The target is a DUF2470 domain-containing protein from a Gammaproteobacteria bacterium: MKKLSEDDKDGIIEHMNSDHPDAVLLYLRHYAKLPLSESGVIVDVEENEIKVKATIRNKNSGELKNAMVVIPLIRRVETIKEAEHVMVEMFLAAKKALEV

The starting antibody Fv, numbered sequentially along each chain: VH: QVQLQQSDAELVKPGASVKISCKASGYTFEKHNMHWAKQKPEQGLEWIGYIIVSKGTTKYNEKFKGKATLTADKSSSTAYMQLNSLTSEDSAVYFCKRSGKTHWGQGTTLTVSS VL: DIQMTQSPASLSVSVGETVTITCRASENIYGWVAWYQQKQGKSPQLLVYAADTLADGVPSRFSGSGSGTQYSLKINSLQSEDFGSYYCQHEFATEHTFGGGTRLEIK

Predicted structure:
Amino acid sequence: MKKLSEDDKDGIIEHMNSDHPDAVLLYLRHYAKLPLSESGVIVDVEENEIKVKATIRNKNSGELKNAMVVIPLIRRVETIKEAEHVMVEMFLAAKKALEV
Amino acid sequence: QVQLQQSDAELVKPGASVKISCKASGYTFEKHNMHWAKQKPEQGLEWIGYIIVSKGTTKYNEKFKGKATLTADKSSSTAYMQLNSLTSEDSAVYFCKRSGKTHWGQGTTLTVSS
Amino acid sequence: DIQMTQSPASLSVSVGETVTITCRASENIYGWVAWYQQKQGKSPQLLVYAADTLADGVPSRFSGSGSGTQYSLKINSLQSEDFGSYYCQHEFATEHTFGGGTRLEIK
Repeated sequence: MKKLSEDDKDGIIEHMNSDHPDAVLLYLRHYAKLPLSESGVIVDVEENEIKVKATIRNKNSGELKNAMVVIPLIRRVETIKEAEHVMVEMFLAAKKALEV
Repeated sequence: QVQLQQSDAELVKPGASVKISCKASGYTFEKHNMHWAKQKPEQGLEWIGYIIVSKGTTKYNEKFKGKATLTADKSSSTAYMQLNSLTSEDSAVYFCKRSGKTHWGQGTTLTVSS
Repeated sequence: DIQMTQSPASLSVSVGETVTITCRASENIYGWVAWYQQKQGKSPQLLVYAADTLADGVPSRFSGSGSGTQYSLKINSLQSEDFGSYYCQHEFATEHTFGGGTRLEIK
């Protein structure tokens, strides 16, 4: 089975963090069930999951904290093209579920 | 505020090389990819490629492989594009462009003339 | 690679008119498209991103729409400062290809 190269992972990470930070936020809010997330940065991409450094607001104190969050992908990815499609499928599903 | 300041216009002879710079300010340089684009008046904008500043990883439009080389210097917050083996077809305005809520450099005019 | 086909290539219109510029992607890009305005001699400026989100400071007479492979930029009640060139660009893939552009000229 092919795996994403380190260069492929870097490309996907920088693309999502730079071009689609709103999608990363919806992954946290929907798939990780973190509705008070304010931002997220993908720090790793594997074939079945992504790791996100989340910034989350405490609803009582208003204080922001960082947490490392693992989000399973809806299917295994082995190429950049597969990863791009999965990222957008997850974005659209999260957008619909959160009615945004 | 985000600024991308490109180097001055260049007039060069065919066969030469040129290196265009793009100095970034107003953000953390390594947190965003830097893209480059070519514009000839009649051809519109063409995407050349990008560099992932934090890693030095590059990706090129196939049309520009071997023509363009993208680099970045984190210590000076400056991205570079080198164009090799220049011909009149390389005469254009070249832009650097940050990813995200996109910011463009002012453009660098390259004229390749005998 | 995703191809972006933009139409029309040029358009001659009067101040006060409403125009629509379209962009067709060779495959679904799921609304991950940006629109740029470029005035003569200047760098492109972001108008719309994510298909329909207006960039900060852009007048409300500009709007974007579309889904799937079909996207549009609409300019209501054109002003004299709106003449110039317009480009779509997808941001779905790591490669950010542009549409061929639309030159908007005064009639």

Nothing was measured in the lab, and all structures and binding effects here are a model's predictions.

The first variant, light-chain p.Phe92Ile, was predicted to weaken binding. In CDR-L3, Phe92 had packed against the target's Glu84, His85 and Val88, with a backbone hydrogen bond to His15. The variant could not be placed reliably, which suggested that a branched aliphatic group was a poor substitute for the flat ring.

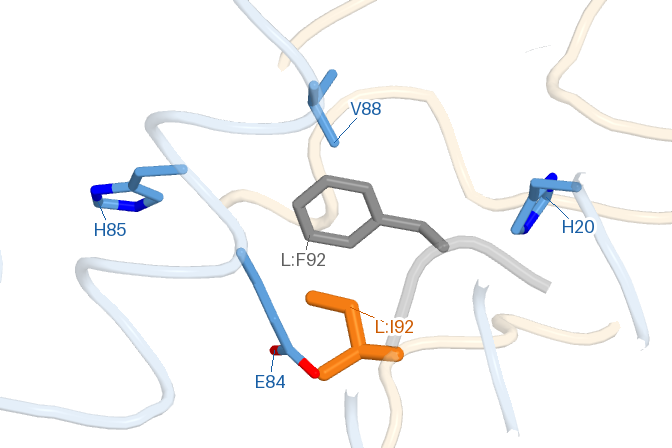
Light-chain p.Phe92Ile near target His20, Glu84, His85 and Val88, with the old side chain gray, the new one orange and target residues blue. Only one of the repeated predictions is pictured each time, with dashes for its possible hydrogen bonds; only those that persist from model to model count as bonds in the text.

Heavy-chain p.Thr57Ile + light-chain p.Trp32Glu + light-chain p.Thr94Pro ranked far lower, with no dependable pose. Thr57 had touched target Asp7, and Thr94 had rested on His15 while its backbone bonded to Glu84. Trp32, in CDR-L1, had lain against target Met16, His20, Val88 and Phe91. Putting a charge on that largely hydrophobic patch was a plausible cause, though the mutations were not separated.

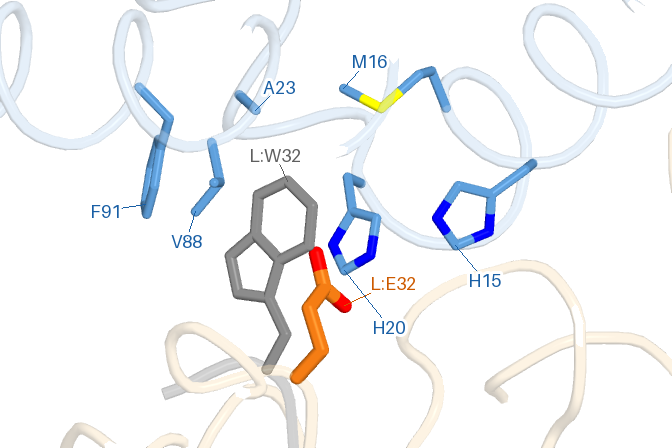
Light-chain p.Trp32Glu, overlaid on the earlier design's pose, with target Met16, His20, Val88 and Phe91.

With heavy-chain p.Gly100Pro, predicted affinity decreased sharply. The backbone of this CDR-H3 glycine had hydrogen-bonded to target Asp19. Proline lacks an amide hydrogen and restricts the loop, and either effect could explain why the binding mode became uncertain.

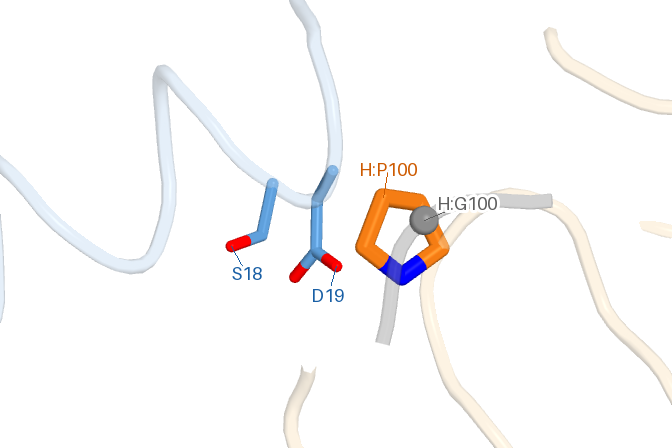
Heavy-chain p.Gly100Pro beside target Ser18 and Asp19.

Predicted binding was much weaker for light-chain p.Tyr30Arg. The CDR-L1 tyrosine had covered target Val88 and Leu92, nonpolar residues that probably suited a ring better than a flexible, charged side chain. No trustworthy complex emerged.

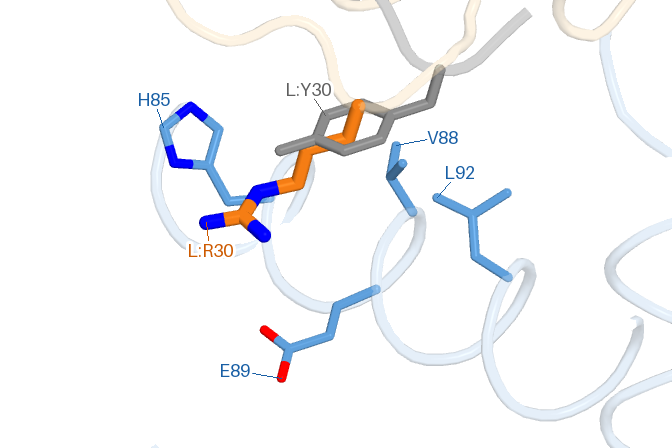
Light-chain p.Tyr30Arg with target His85, Val88, Glu89 and Leu92.

Light-chain p.Trp32Thr + p.Glu91Thr + p.Thr94Pro was far inferior by the score, and its pose was unresolved. Threonine was probably too small to cover the tryptophan's patch. The other mutations may have disturbed the CDR-L3 backbone, which had bonded to target His15 and His20 through Glu91, and to Glu84 through Thr94.

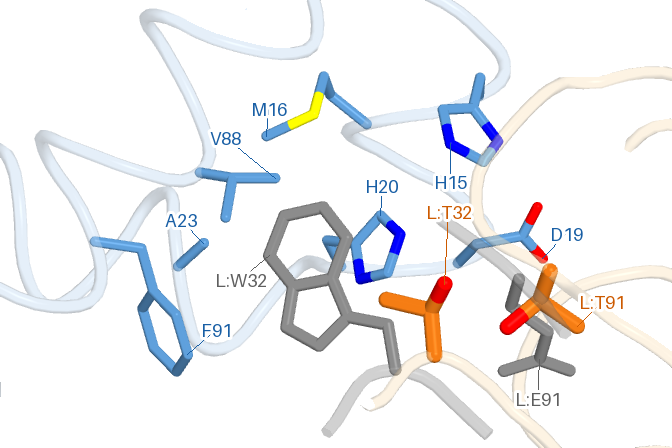
Light-chain p.Trp32Thr + p.Glu91Thr near target His15, Met16, His20, Val88 and Phe91.

Heavy-chain p.Ile52Leu + p.Thr57Gly + p.Ser99Asn was predicted to weaken binding greatly. Ile52 and Thr57, in CDR-H2, had packed on target Asp10 and Asp7 respectively, and Ser99 had hydrogen-bonded to Ser18. Without a reliable structure, it was unclear whether the altered shape, the deleted side chain or the larger polar group mattered most.

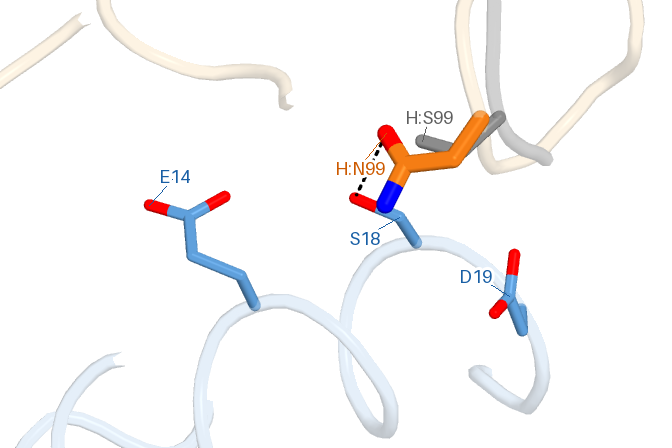
Heavy-chain p.Ser99Asn near target Glu14, Ser18 and Asp19.

Heavy-chain p.Asn33Gln + heavy-chain p.Lys55His + light-chain p.Trp32Met ranked lower and could not be positioned with confidence. Asn33 had touched target Glu14, and Lys55 had formed a salt bridge with Asp10 that a shorter, mostly neutral histidine would struggle to keep. Methionine, though hydrophobic, lacked the tryptophan's broad face.

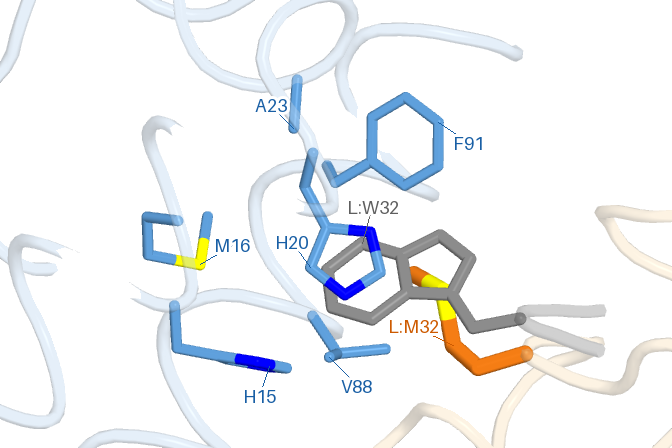
Light-chain p.Trp32Met with target Met16, His20, Val88 and Phe91.

Heavy-chain p.Asn33His left predicted affinity essentially unchanged. This CDR-H1 position still packed on target Glu14 and added a backbone hydrogen bond to it, with no evident net benefit. The mutation was not kept.

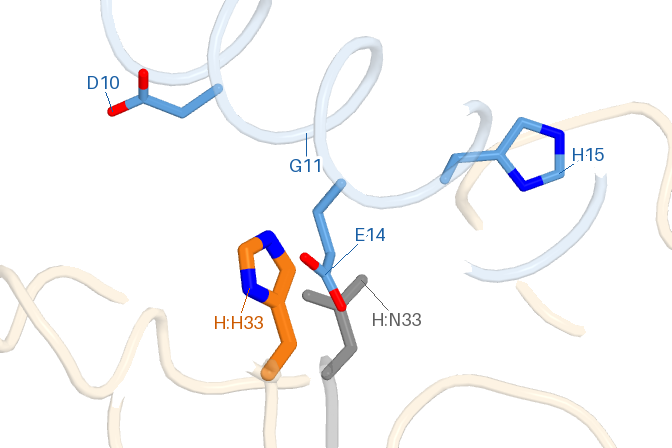
Heavy-chain p.Asn33His near target Asp10, Gly11, Glu14 and His15.

For light-chain p.Phe92Val, predicted affinity fell steeply, and the pose was again doubtful. Valine is smaller than isoleucine and fared worse, consistent with a need for a large side chain over target Glu84, His85 and Val88.

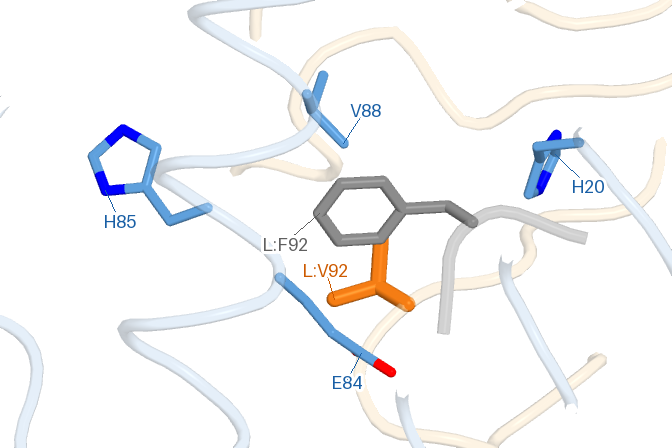
Light-chain p.Phe92Val with target His20, Glu84, His85 and Val88.

Light-chain p.Ala93Arg was predicted to strengthen binding greatly and became the working design. Alanine had only grazed target His15 and Glu84. Arginine packed on Glu84, formed a salt bridge with it and made a backbone hydrogen bond to His15. That charge pairing likely outweighed the nearby positive charge of target Lys81. The heavy chain also shifted, gaining contacts with target Glu14 and Asp10 while giving up ones with Asp7, Ser18 and Asp19.

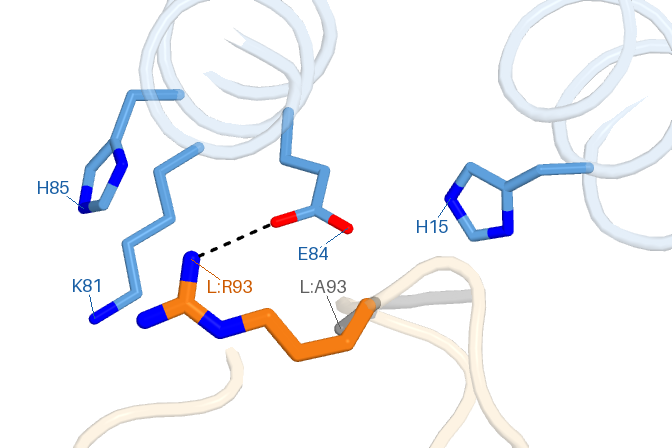
Light-chain p.Ala93Arg with target His15, Lys81, Glu84 and His85.

Heavy-chain p.His32Phe + heavy-chain p.Asn33Met + light-chain p.Tyr30Trp ranked higher, and all three mutations were carried forward. Phe32 just brushed target Ser18, where histidine had made no lasting contact. Met33 kept the packing on Glu14 but lost a hydrogen bond that Asn33 had made in the working design. Tyr30 had by then been resting only on Val88, whereas Trp30 spanned His85, Val88 and Leu92. The wider ring may have helped, but its contribution was not isolated.

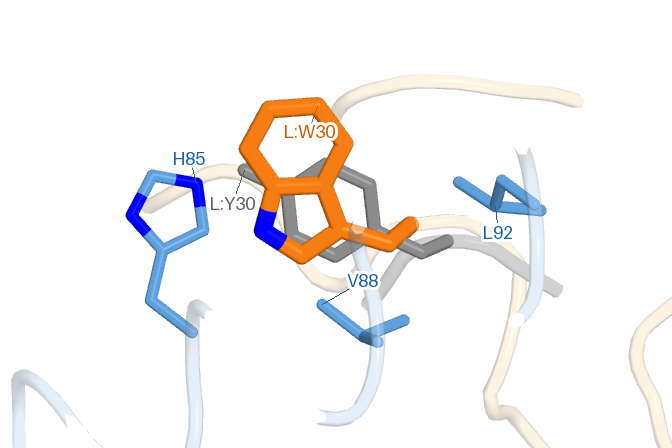
Light-chain p.Tyr30Trp with target His85, Val88 and Leu92.

Predicted binding was stronger with light-chain p.Thr94Leu, which joined the working design. Threonine had packed on target Ile12 and His15 and hydrogen-bonded to Glu84 through both side chain and backbone. Leucine gave up the side-chain bond, kept the rest and also reached Gly11 and Ile80, apparently filling a nonpolar recess between helices. Elsewhere, heavy-chain Lys59 gained a salt bridge with target Asp8, while light-chain Glu95 came near the like-charged Glu84.

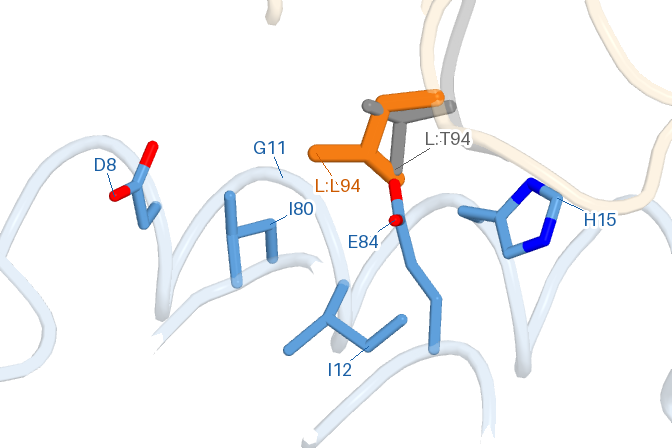
Light-chain p.Thr94Leu among target Gly11, Ile12, His15, Ile80 and Glu84.

Heavy-chain p.Ile52Val + heavy-chain p.Ser99Thr + light-chain p.Trp30His ranked far below the working design. Val52 still touched target Glu14 but no longer Asp10, and His30 held Val88 and Leu92 but lost His85. Thr99 preserved the bond to Ser18 and added packing on Asp19, while heavy-chain Lys101 lost its bond to the Asp19 backbone. Smaller side chains may have loosened the fit, though these modest changes did not fully explain so large a drop.

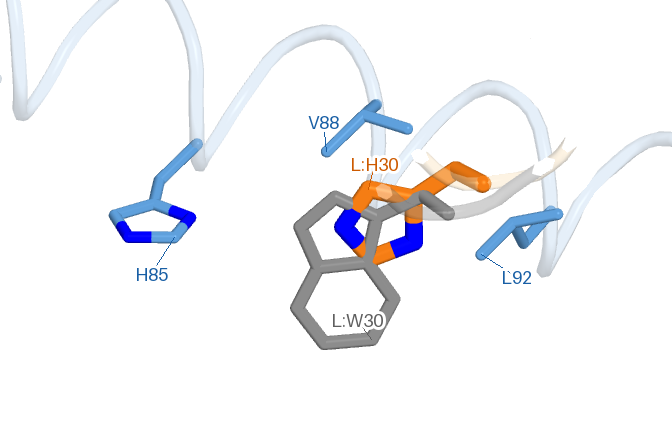
Light-chain p.Trp30His with target His85, Val88 and Leu92.

Heavy-chain p.Gly100Lys + light-chain p.Glu91His + light-chain p.Arg93His sharply decreased predicted affinity, leaving no credible pose. Arg93 had been bonding to the backbone of target Lys81 as well as pairing with Glu84, and histidine probably lacked the reach and charge for this. The other mutations put rather different side chains where the backbone had bonded to target Asp19 (Gly100) and to His15 and His20 (Glu91), so they may also have contributed.

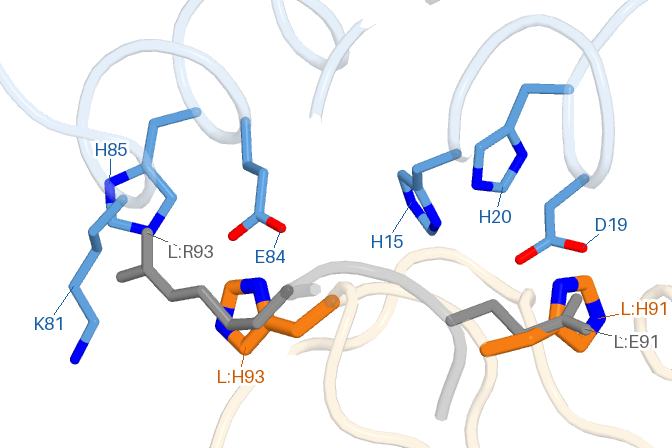
Light-chain p.Glu91His + p.Arg93His near target His15, Asp19, His20, Lys81 and Glu84.

Light-chain p.His96Ser was inferior by the score. In the working design, this CDR-L3 histidine both packed on and hydrogen-bonded to target His15. Serine, presumably too short, made no persistent contact, and heavy-chain Thr57 also lost its hydrogen bond to target Asp10.

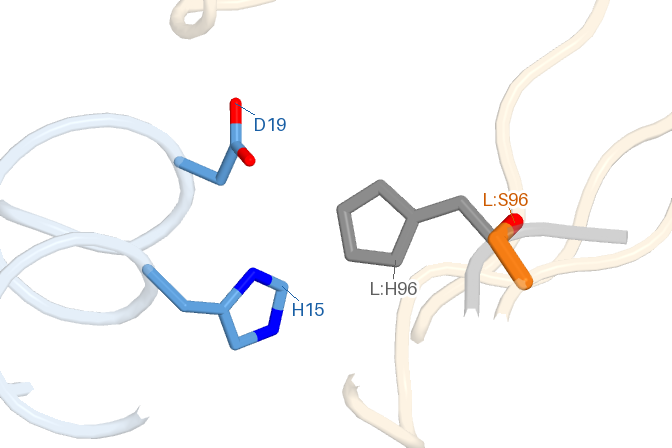
Light-chain p.His96Ser near target His15 and Asp19.

With light-chain p.Leu94Tyr, predicted binding was much weaker. Tyrosine still touched target Gly11 and Ile80 but lost the packing on Ile12 and His15 and the backbone bond to Glu84. Light-chain His96 also let go of His15, and Arg93 lost its bond to the Lys81 backbone. The ring seemed too bulky for the recess that leucine had filled.

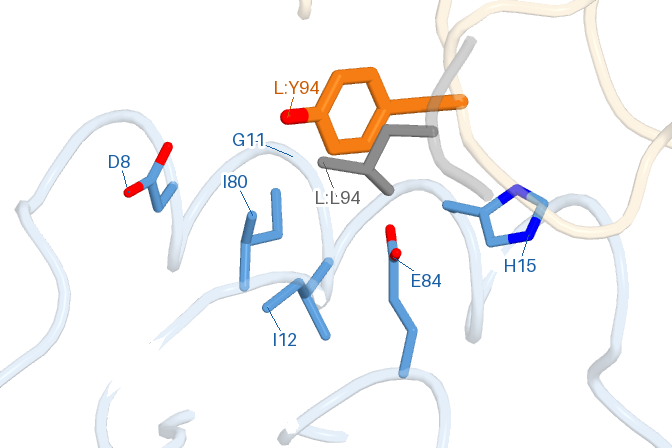
Light-chain p.Leu94Tyr among target Gly11, Ile12, His15, Ile80 and Glu84.

The best design carried heavy-chain p.His32Phe + p.Asn33Met and light-chain p.Tyr30Trp + p.Ala93Arg + p.Thr94Leu. It ranked far higher than the start and had a confidently modelled interface.

Its sequence was: VH: QVQLQQSDAELVKPGASVKISCKASGYTFEKFMMHWAKQKPEQGLEWIGYIIVSKGTTKYNEKFKGKATLTADKSSSTAYMQLNSLTSEDSAVYFCKRSGKTHWGQGTTLTVSS VL: DIQMTQSPASLSVSVGETVTITCRASENIWGWVAWYQQKQGKSPQLLVYAADTLADGVPSRFSGSGSGTQYSLKINSLQSEDFGSYYCQHEFRLEHTFGGGTRLEIK

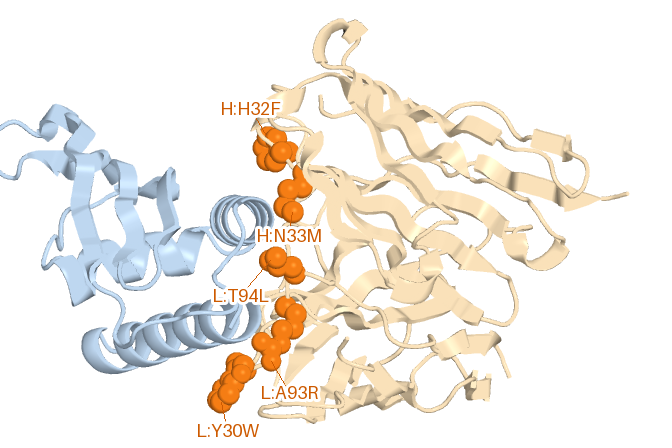
The final complex, with the target pale blue, the binder pale orange and side chains that differ from the start as orange spheres.

For this target, the predictions favored a light chain with large aromatics at 30, 32 and 92 over the helical surface around target Val88, although position 32 was only changed alongside others. In CDR-L3, they favored a long positive side chain at 93 to meet target Glu84, a medium aliphatic one at 94 between Ile12 and Ile80, and histidine at 96 against His15. The heavy chain supplied lysines at 55 and 59 for target Asp10 and Asp8, packing on Glu14 from 33 and 52, and hydrogen bonds to Ser18 and Asp19 from 99 to 101, with glycine retained at 100. The predictions argued against shrinking the light-chain aromatics or replacing them with charged residues, shortening light-chain 96, crowding light-chain 94 with tyrosine, and putting proline at heavy-chain 100.